Mutating an antibody against an archaeal Toprim domain protein

The starting design was an antibody Fv that sat against the helices of a Toprim domain-containing protein from a Candidatus Bathyarchaeota archaeon, mostly through its light chain (LC), with a little help from its heavy chain (HC). All structures and binding changes here were computed, not measured.

Target: MRSHDDKLGKNEEIFDGLSKAIQDLRELSNEGTPIIVEGKNDVDSLKKIGVNGRILKIKGSNMSLQDFIYSLSSEEEAIILTDFDREGDEIASELMEELTKIGVKANNVIRRRIRRLVGREVAEVEALPNYLMKLALGEDETQKFI

Starting design: VH: QVQLQQSDAELVKPGASVKISCKASGYTFTSSYMHWAKQKPEQGLEWIGYINPRSGNTKYNEKFKGKATLTADKSSSTAYMQLNSLTSEDSAVYFCKRGSIGHWGQGTTLTVSS VL: DIQMTQSPASLSVSVGETVTITCRASENVRNYLAWYQQKQGKSPQLLVYAGFTLADGVPSRFSGSGSGTQYSLKINSLQSEDFGSYYCQHFYNYPDTFGGGTRLEIK

Predicted starting complex, target first:
Amino acid sequence: MRSHDDKLGKNEEIFDGLSKAIQDLRELSNEGTPIIVEGKNDVDSLKKIGVNGRILKIKGSNMSLQDFIYSLSSEEEAIILTDFDREGDEIASELMEELTKIGVKANNVIRRRIRRLVGREVAEVEALPNYLMKLALGEDETQKFI
Amino acid sequence: QVQLQQSDAELVKPGASVKISCKASGYTFTSSYMHWAKQKPEQGLEWIGYINPRSGNTKYNEKFKGKATLTADKSSSTAYMQLNSLTSEDSAVYFCKRGSIGHWGQGTTLTVSS
Amino acid sequence: DIQMTQSPASLSVSVGETVTITCRASENVRNYLAWYQQKQGKSPQLLVYAGFTLADGVPSRFSGSGSGTQYSLKINSLQSEDFGSYYCQHFYNYPDTFGGGTRLEIK
């Protein structure tokens, strides 16, 4: 066991859980499952953590929301990974509903796992790489996000 | 930008002591542990220890207990490593680094010669 | 202490080739693993942390992979600026330890 106080031990548990969730995300992406994010910065951040498959952004696409949803109609599954704030929750709920209507499995399981692990420390997908660094560094990890 | 500026190279005699400084800028000095590492030519890197600059608490690699002493001065945002009872085995480049894997200083070359 | 066994110790390769450097930890390090590049006479520069996450500014031709005790750094389409030494480091428990290094040279 690493010789740390209780705060550092909790960080190890969060780091382990987050690493496993990201590994699952990478595996699904490698199998071709599309990942839906909000914007370009989220795409860039997922690529930093080794998610290199199909990452589709809602904002800045040249499609209406309806056309975007329909473009996924032949997919077996799509992963929802919107931001972890209230707006991101609302978008995730809308995507869950609309994808289900067209027979696509709407996967928010990984999003919920990540949200539970990061709590209030991370509001946006784009912040995940920096949060992983903060967890890895230990005790003073909260400074960068305030 | 994070910068760690270390003191200049040292040439010292066996048995002496040296104190290497590491001045931090571009972040809040007390928000991260300061770590130190040793690198000899042809040999890899060794972790020496850390100091929590907020509390002054330290942890040392057993190999360096008694050899190295880590201190920090919050008012100048500067960490220090003192090396005692120097021998030729202490000749190396010494680095400070922000956290276990963060930014590294430019290194301080220590040469201990008879 | 956790021992890090890094291989190969040196490589002579040409620009445009793909290389893979490996590190084996004597114990599970749970992705508390980093990769560094060090140019002659310079300090180490972080390339990869948390086993697979690229540090800011690192080109996408670098990638980290692995878990548990086995980790790899891959460099695709090697560029002239990539020659130098590479080190892995675990930071799971104390003491932190480093791999022995890999010297990457122009063929």

Numbering runs sequentially along each chain, and residues without an HC or LC label belong to the target. LC Tyr32, Tyr49 and Phe52 covered a largely hydrophobic surface including Phe15, Ile22, Ile49 and Met133. LC Asp56 and Asp96 formed salt bridges with Lys48 and Arg2. Each variant was compared with the parent sequence, the best design up to that point.

The first variant combined LC Arg30→Ile, Tyr32→Arg and Tyr92→Phe. Tyr32 had packed against Glu12 and Phe15, while Arg30 grazed Phe15 and Asp16, and Tyr92 grazed Arg2 and Glu12. Predicted affinity fell sharply, and no reliable pose emerged. A charge in place of the ring beside Phe15 may have contributed.

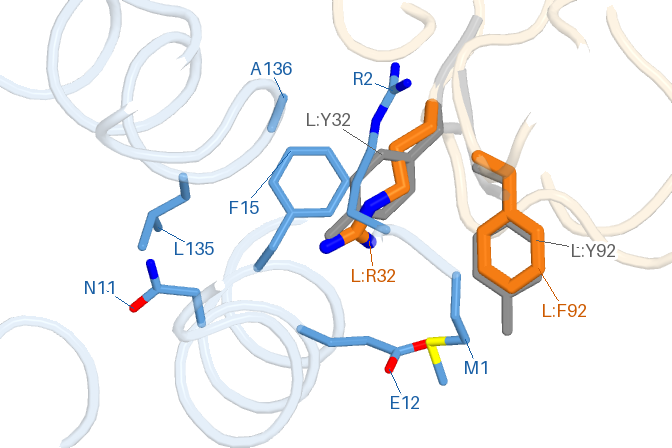
LC Tyr32→Arg and Tyr92→Phe near Arg2, Glu12 and Phe15, with old side chains gray, new ones orange and target residues blue. These views use one predicted model apiece and draw its polar contacts as dashes; the description keeps to bonds found in a majority of the models.

Next came HC Tyr33→Ile with LC Tyr92→Glu and Asp96→Ser. HC Tyr33 had only brushed Leu8 and Asp140, LC Tyr92 lay near Arg2 and Glu12, and LC Asp96 paired with Arg2. The set was predicted to be very harmful, leaving the placement uncertain. Losing the salt bridge was one plausible cause.

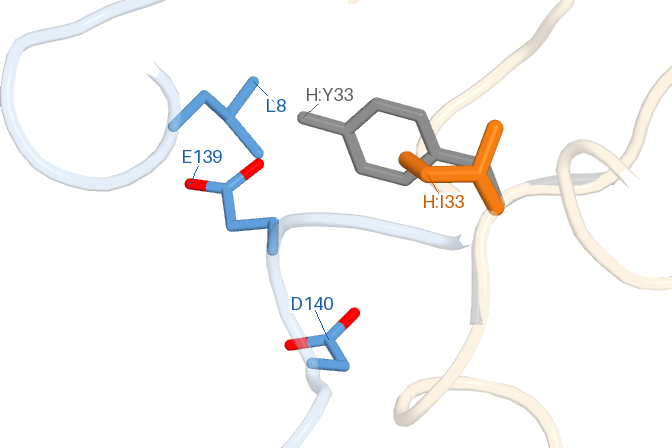
HC Tyr33→Ile, overlaid on the parent's pose, near Leu8, Glu139 and Asp140.

HC Ser31→Gly, HC Ile101→Val and LC Tyr32→Phe trimmed residues that rested on Gln143, on Met133, and on Glu12 and Phe15, respectively. Predicted binding was weaker. With no dependable pose, it could only be guessed that small losses of contact had added up.

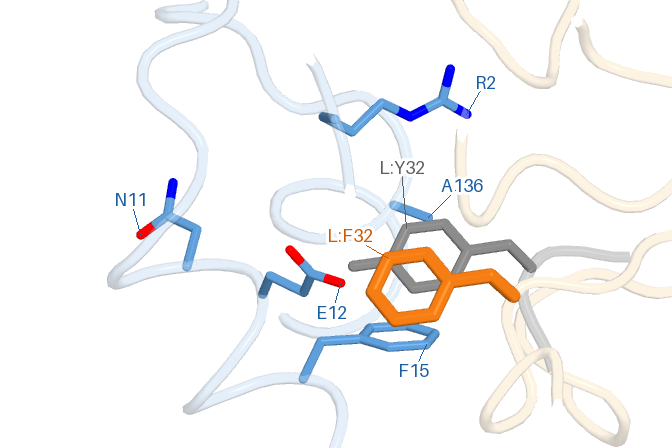
LC Tyr32→Phe near Glu12, Phe15 and Ala136.

Another variant carried LC Tyr49→Ser, Asp56→Arg and Tyr92→Asn. Tyr49 had hydrogen-bonded to the Pro129 backbone and packed on Leu132 and Met133, Asp56 paired with Lys48, and Tyr92 made only glancing contacts. Predicted affinity fell steeply, and the complex could not be modelled with confidence. Serine probably left a gap, and arginine may have repelled Lys48.

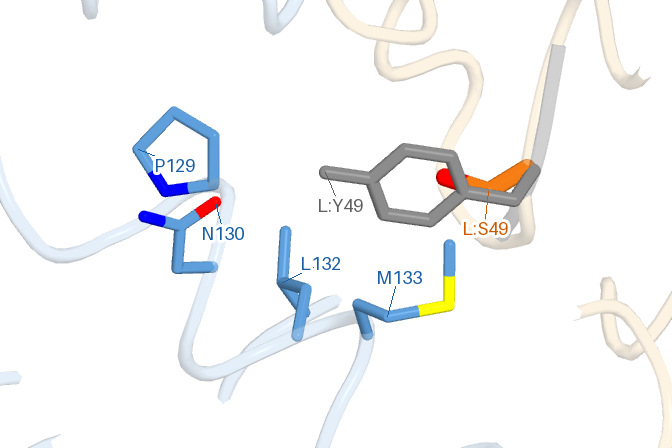
LC Tyr49→Ser, overlaid on the parent's pose, near Pro129, Leu132 and Met133.

HC Ser31→Gly and Tyr33→Gly were then joined by LC Phe52→Leu. The HC residues had met Gln143 and skimmed Leu8 and Asp140, while Phe52 lay against Ile22, Arg26 and Ile49. Predicted binding was much weaker, without a trustworthy pose. The glycines may have loosened their loop, or leucine may have covered too little surface.

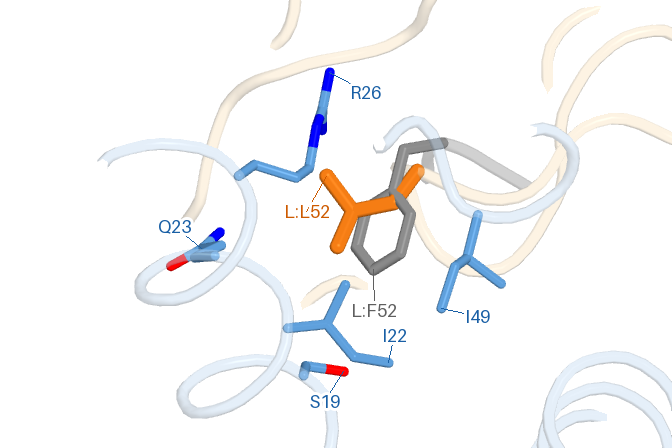
LC Phe52→Leu near Ile22, Arg26 and Ile49.

HC Tyr33→Asn, on its own, replaced the ring that skimmed Leu8 and Asp140. It was predicted to be helpful and entered the parent sequence. Asn33 packed against Asp140 and hydrogen-bonded to it through both backbone and side chain. A compact amide probably let the loop approach while supplying polar partners, which neither isoleucine nor glycine side chains could offer.

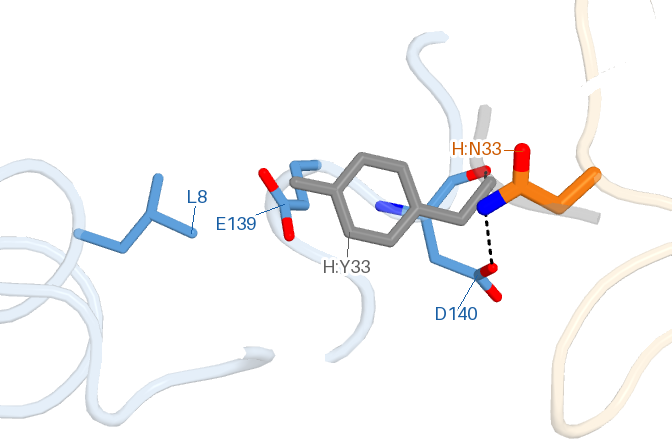
HC Tyr33→Asn near Leu8, Glu139 and Asp140.

LC Tyr94→Phe removed the hydroxyl from a ring that now rested on Met1 and Arg2. Predicted affinity fell. Phenylalanine kept Arg2 but lost Met1, and a distant hydrogen bond from the LC Gly66 backbone to Gln23 disappeared. The hydroxyl may have suited these polar surroundings, though the contacts did not fully explain the result.

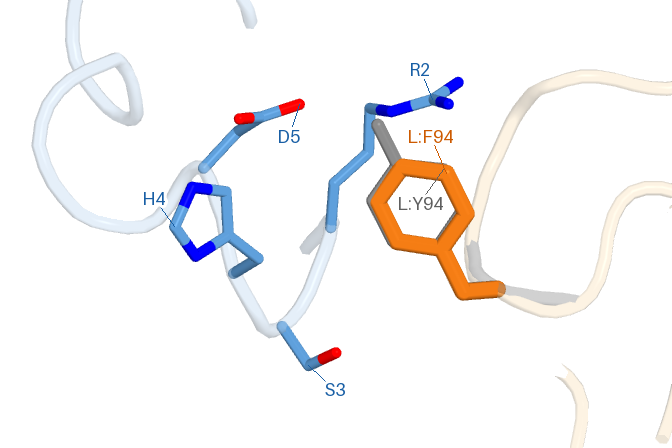
LC Tyr94→Phe near Arg2, Ser3 and His4, with the old binder overlaid on the new pose.

The next variant grouped HC Gly99→Pro with LC Tyr32→Phe and Tyr94→Met. Gly99 had lightly touched Asp140, Glu141 and Phe145, Tyr32 packed on Phe15 and Ala136, and Tyr94 on Met1 and Arg2. Together they were predicted to be very harmful, and no credible pose remained. Proline could have distorted the HC loop, but both tyrosines had also changed.

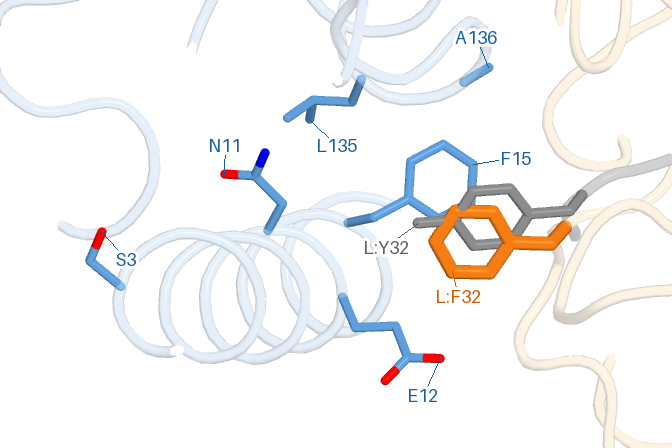
LC Tyr32→Phe near Glu12, Phe15 and Ala136.

LC Arg30→Ala shortened a side chain that, in this parent sequence, formed salt bridges with Glu12 and Asp16. Predicted binding was far weaker, and the placement became unreliable. This single mutation suggested that the acidic patch favored a positive charge, which the earlier isoleucine had also lacked.

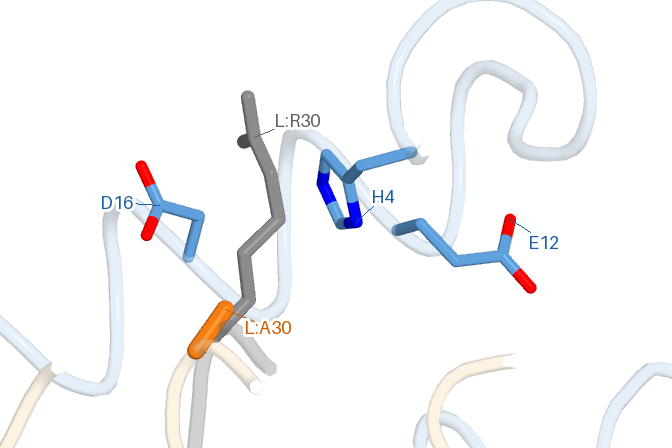
LC Arg30→Ala near His4, Glu12 and Asp16.

LC Tyr49→Gln, Phe52→Tyr and Asp56→Asn came together. Tyr49 had engaged Pro129 and Met133, Phe52 packed among Ser19, Ile22, Gln23, Ile49 and Leu132, and Asp56 paired with Lys48. Predicted affinity fell a long way, with no convincing pose. Lost packing, a buried hydroxyl or the missing charge could each have been responsible.

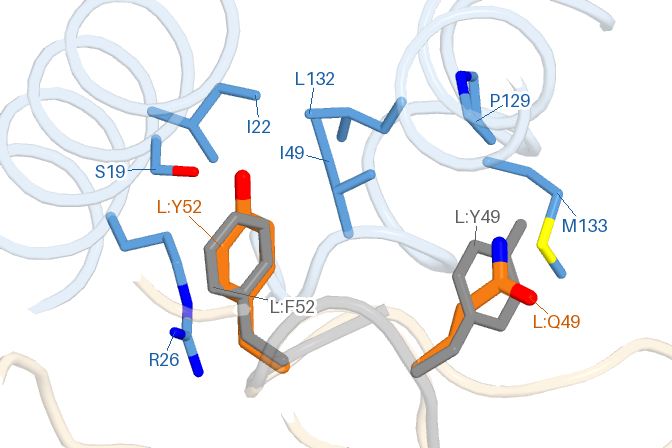
LC Phe52→Tyr and Tyr49→Gln, overlaid on the parent's pose, near Ile22, Ile49, Pro129 and Met133.

HC Ser31→Lys accompanied LC Glu27→Gln and Thr53→Val. Ser31 had by now only grazed Glu141, Thr142 and Gln143, Glu27 had no steady contact, and Thr53 packed on Ile49 and Pro129. Predicted binding was stronger, and all three were carried forward. Lys31 packed on Thr142 and Gln143 and hydrogen-bonded to Thr142 through its backbone. Val53 kept only Ile49, and Gln27 stayed clear of the target. Either the backbone pairing or a more hydrophobic neighbor for Ile49 could have helped.

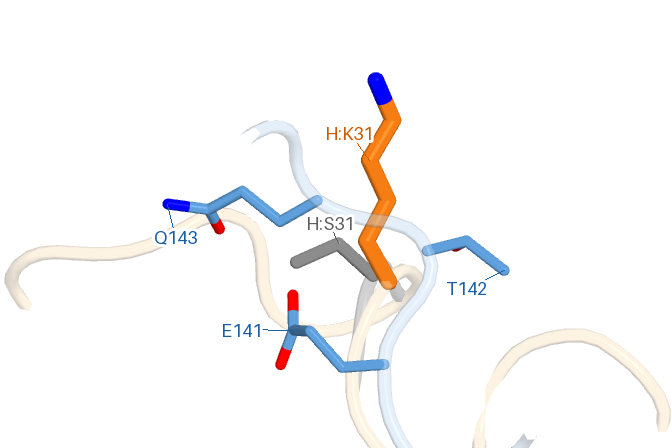
HC Ser31→Lys near Glu141, Thr142 and Gln143.

HC Tyr27→Ser altered a residue that scarcely reached Gln143. The mutation was predicted to be severely harmful. Serine made no steady contact, and hydrogen bonds vanished from HC Lys31 to Thr142, HC Ser32 to Glu141 and HC Asn33 to Asp140. The tyrosine had probably braced this loop, showing how a residue can matter while hardly meeting the target.

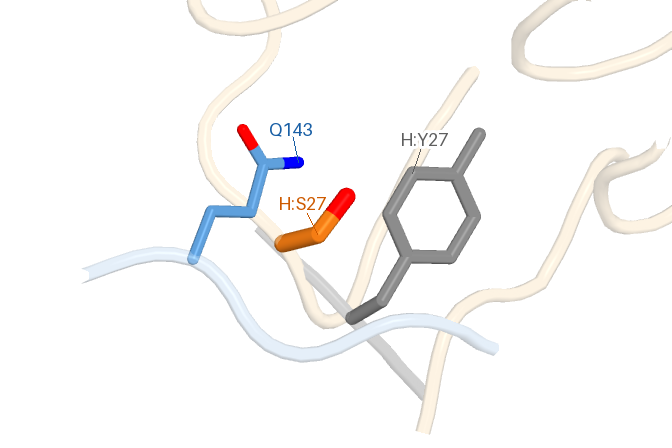
HC Tyr27→Ser near Gln143.

HC Lys31→Ser and LC Gln27→Glu restored two starting residues, alongside HC Gly99→Gln. Lys31 had engaged Thr142 and Gln143, Gln27 had no steady partner, and Gly99 just brushed Asp140. Predicted affinity rose, making this the parent sequence. Gln99 packed on Leu137 and hydrogen-bonded to the Glu141 backbone, Ser31 paired backbones with Gln143, and Glu27 remained free. HC Arg54 gained packing on Gln143, while HC Ser32 and Arg98 lost their bonds to Glu141, and LC Gly66 its bond to Gln23. Glutamine's reach and amide were a plausible source of the gain, though that mutation was never tested alone.

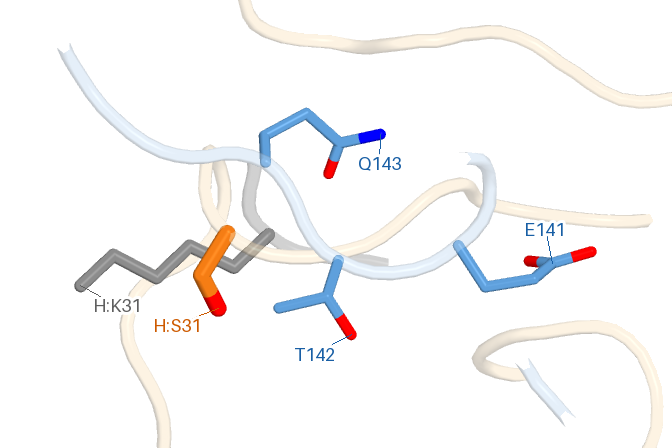
HC Lys31→Ser near Glu141, Thr142 and Gln143.

HC Asn57→Asp added a charge at a position with no steady target contact. It was predicted to be harmless but no improvement, and was not kept. Aspartate likewise found no partner, presumably being too far away.

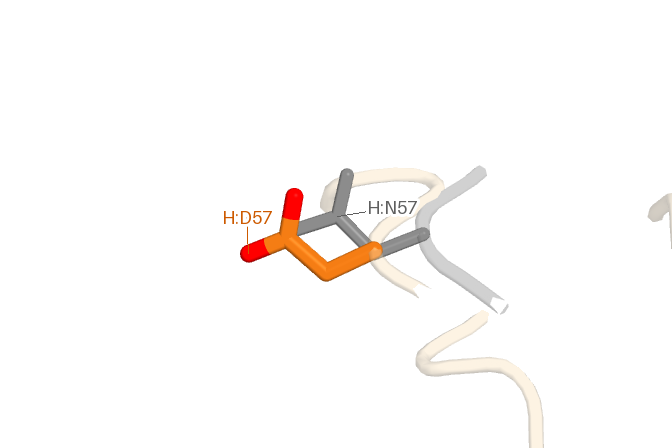
HC Asn57→Asp, with no target residue close enough to draw.

HC Arg54→Asn was combined with LC Glu27→Arg and Leu54→Ile. Arg54 had packed on Gln143 and hydrogen-bonded to the Lys144 backbone, Glu27 was free, and Leu54 packed on Lys48 and paired backbones with it. Predicted binding was about the same, so the parent sequence stayed. Ile54 preserved the Lys48 contacts, while Asn54 and Arg27 had no steady ones. The pose shifted, bringing LC Tyr32 and Tyr92 onto Phe145, which may have offset the loss.

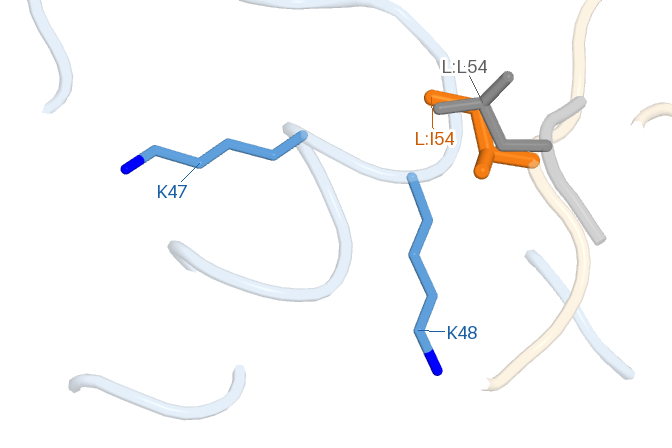
LC Leu54→Ile near Lys47 and Lys48.

The best design overall differed from the start by HC Tyr33→Asn, HC Gly99→Gln and LC Thr53→Val. Its interface was confidently modelled, and its predicted binding was far stronger.

Final design: VH: QVQLQQSDAELVKPGASVKISCKASGYTFTSSNMHWAKQKPEQGLEWIGYINPRSGNTKYNEKFKGKATLTADKSSSTAYMQLNSLTSEDSAVYFCKRQSIGHWGQGTTLTVSS VL: DIQMTQSPASLSVSVGETVTITCRASENVRNYLAWYQQKQGKSPQLLVYAGFVLADGVPSRFSGSGSGTQYSLKINSLQSEDFGSYYCQHFYNYPDTFGGGTRLEIK

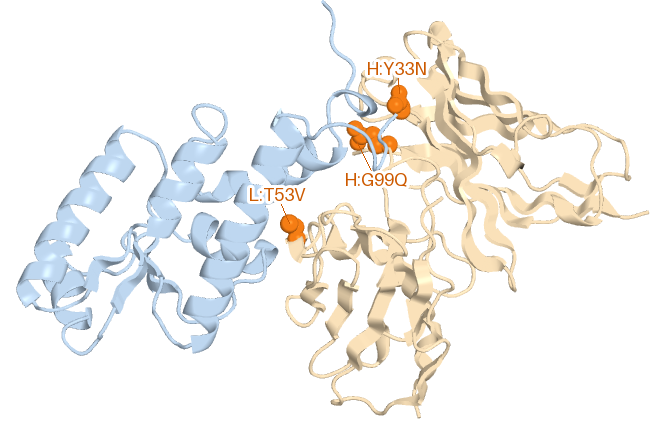
The final complex, with the target pale blue, the binder pale orange and side chains that differ from the start as orange spheres.

The predictions favor a binder that covers the target's hydrophobic helical surface and hydrogen-bonds to the stretch from Asp140 to Lys144. On the helices, the best design used aromatic LC Tyr32, Tyr49 and Phe52 against Phe15, Met133 and Ile22, with LC Val53 on Ile49 and HC Ile101 on Met133 and Leu137. Along the polar stretch it used amides at HC 33 and 99 and backbone bonds from HC 31, apparently supported by HC Tyr27.

The predictions also favor keeping LC Arg30, LC Tyr94 and an acid at LC 56 facing Lys48, whereas HC 57 and LC 27 appeared tolerant. The clearest things to avoid are shrinking HC Tyr27 or LC Arg30 and removing the LC Tyr94 hydroxyl, since each was tested alone. Replacing the other interface rings or acids, or putting proline at HC 99, also looks risky, but that evidence came only from combined mutations.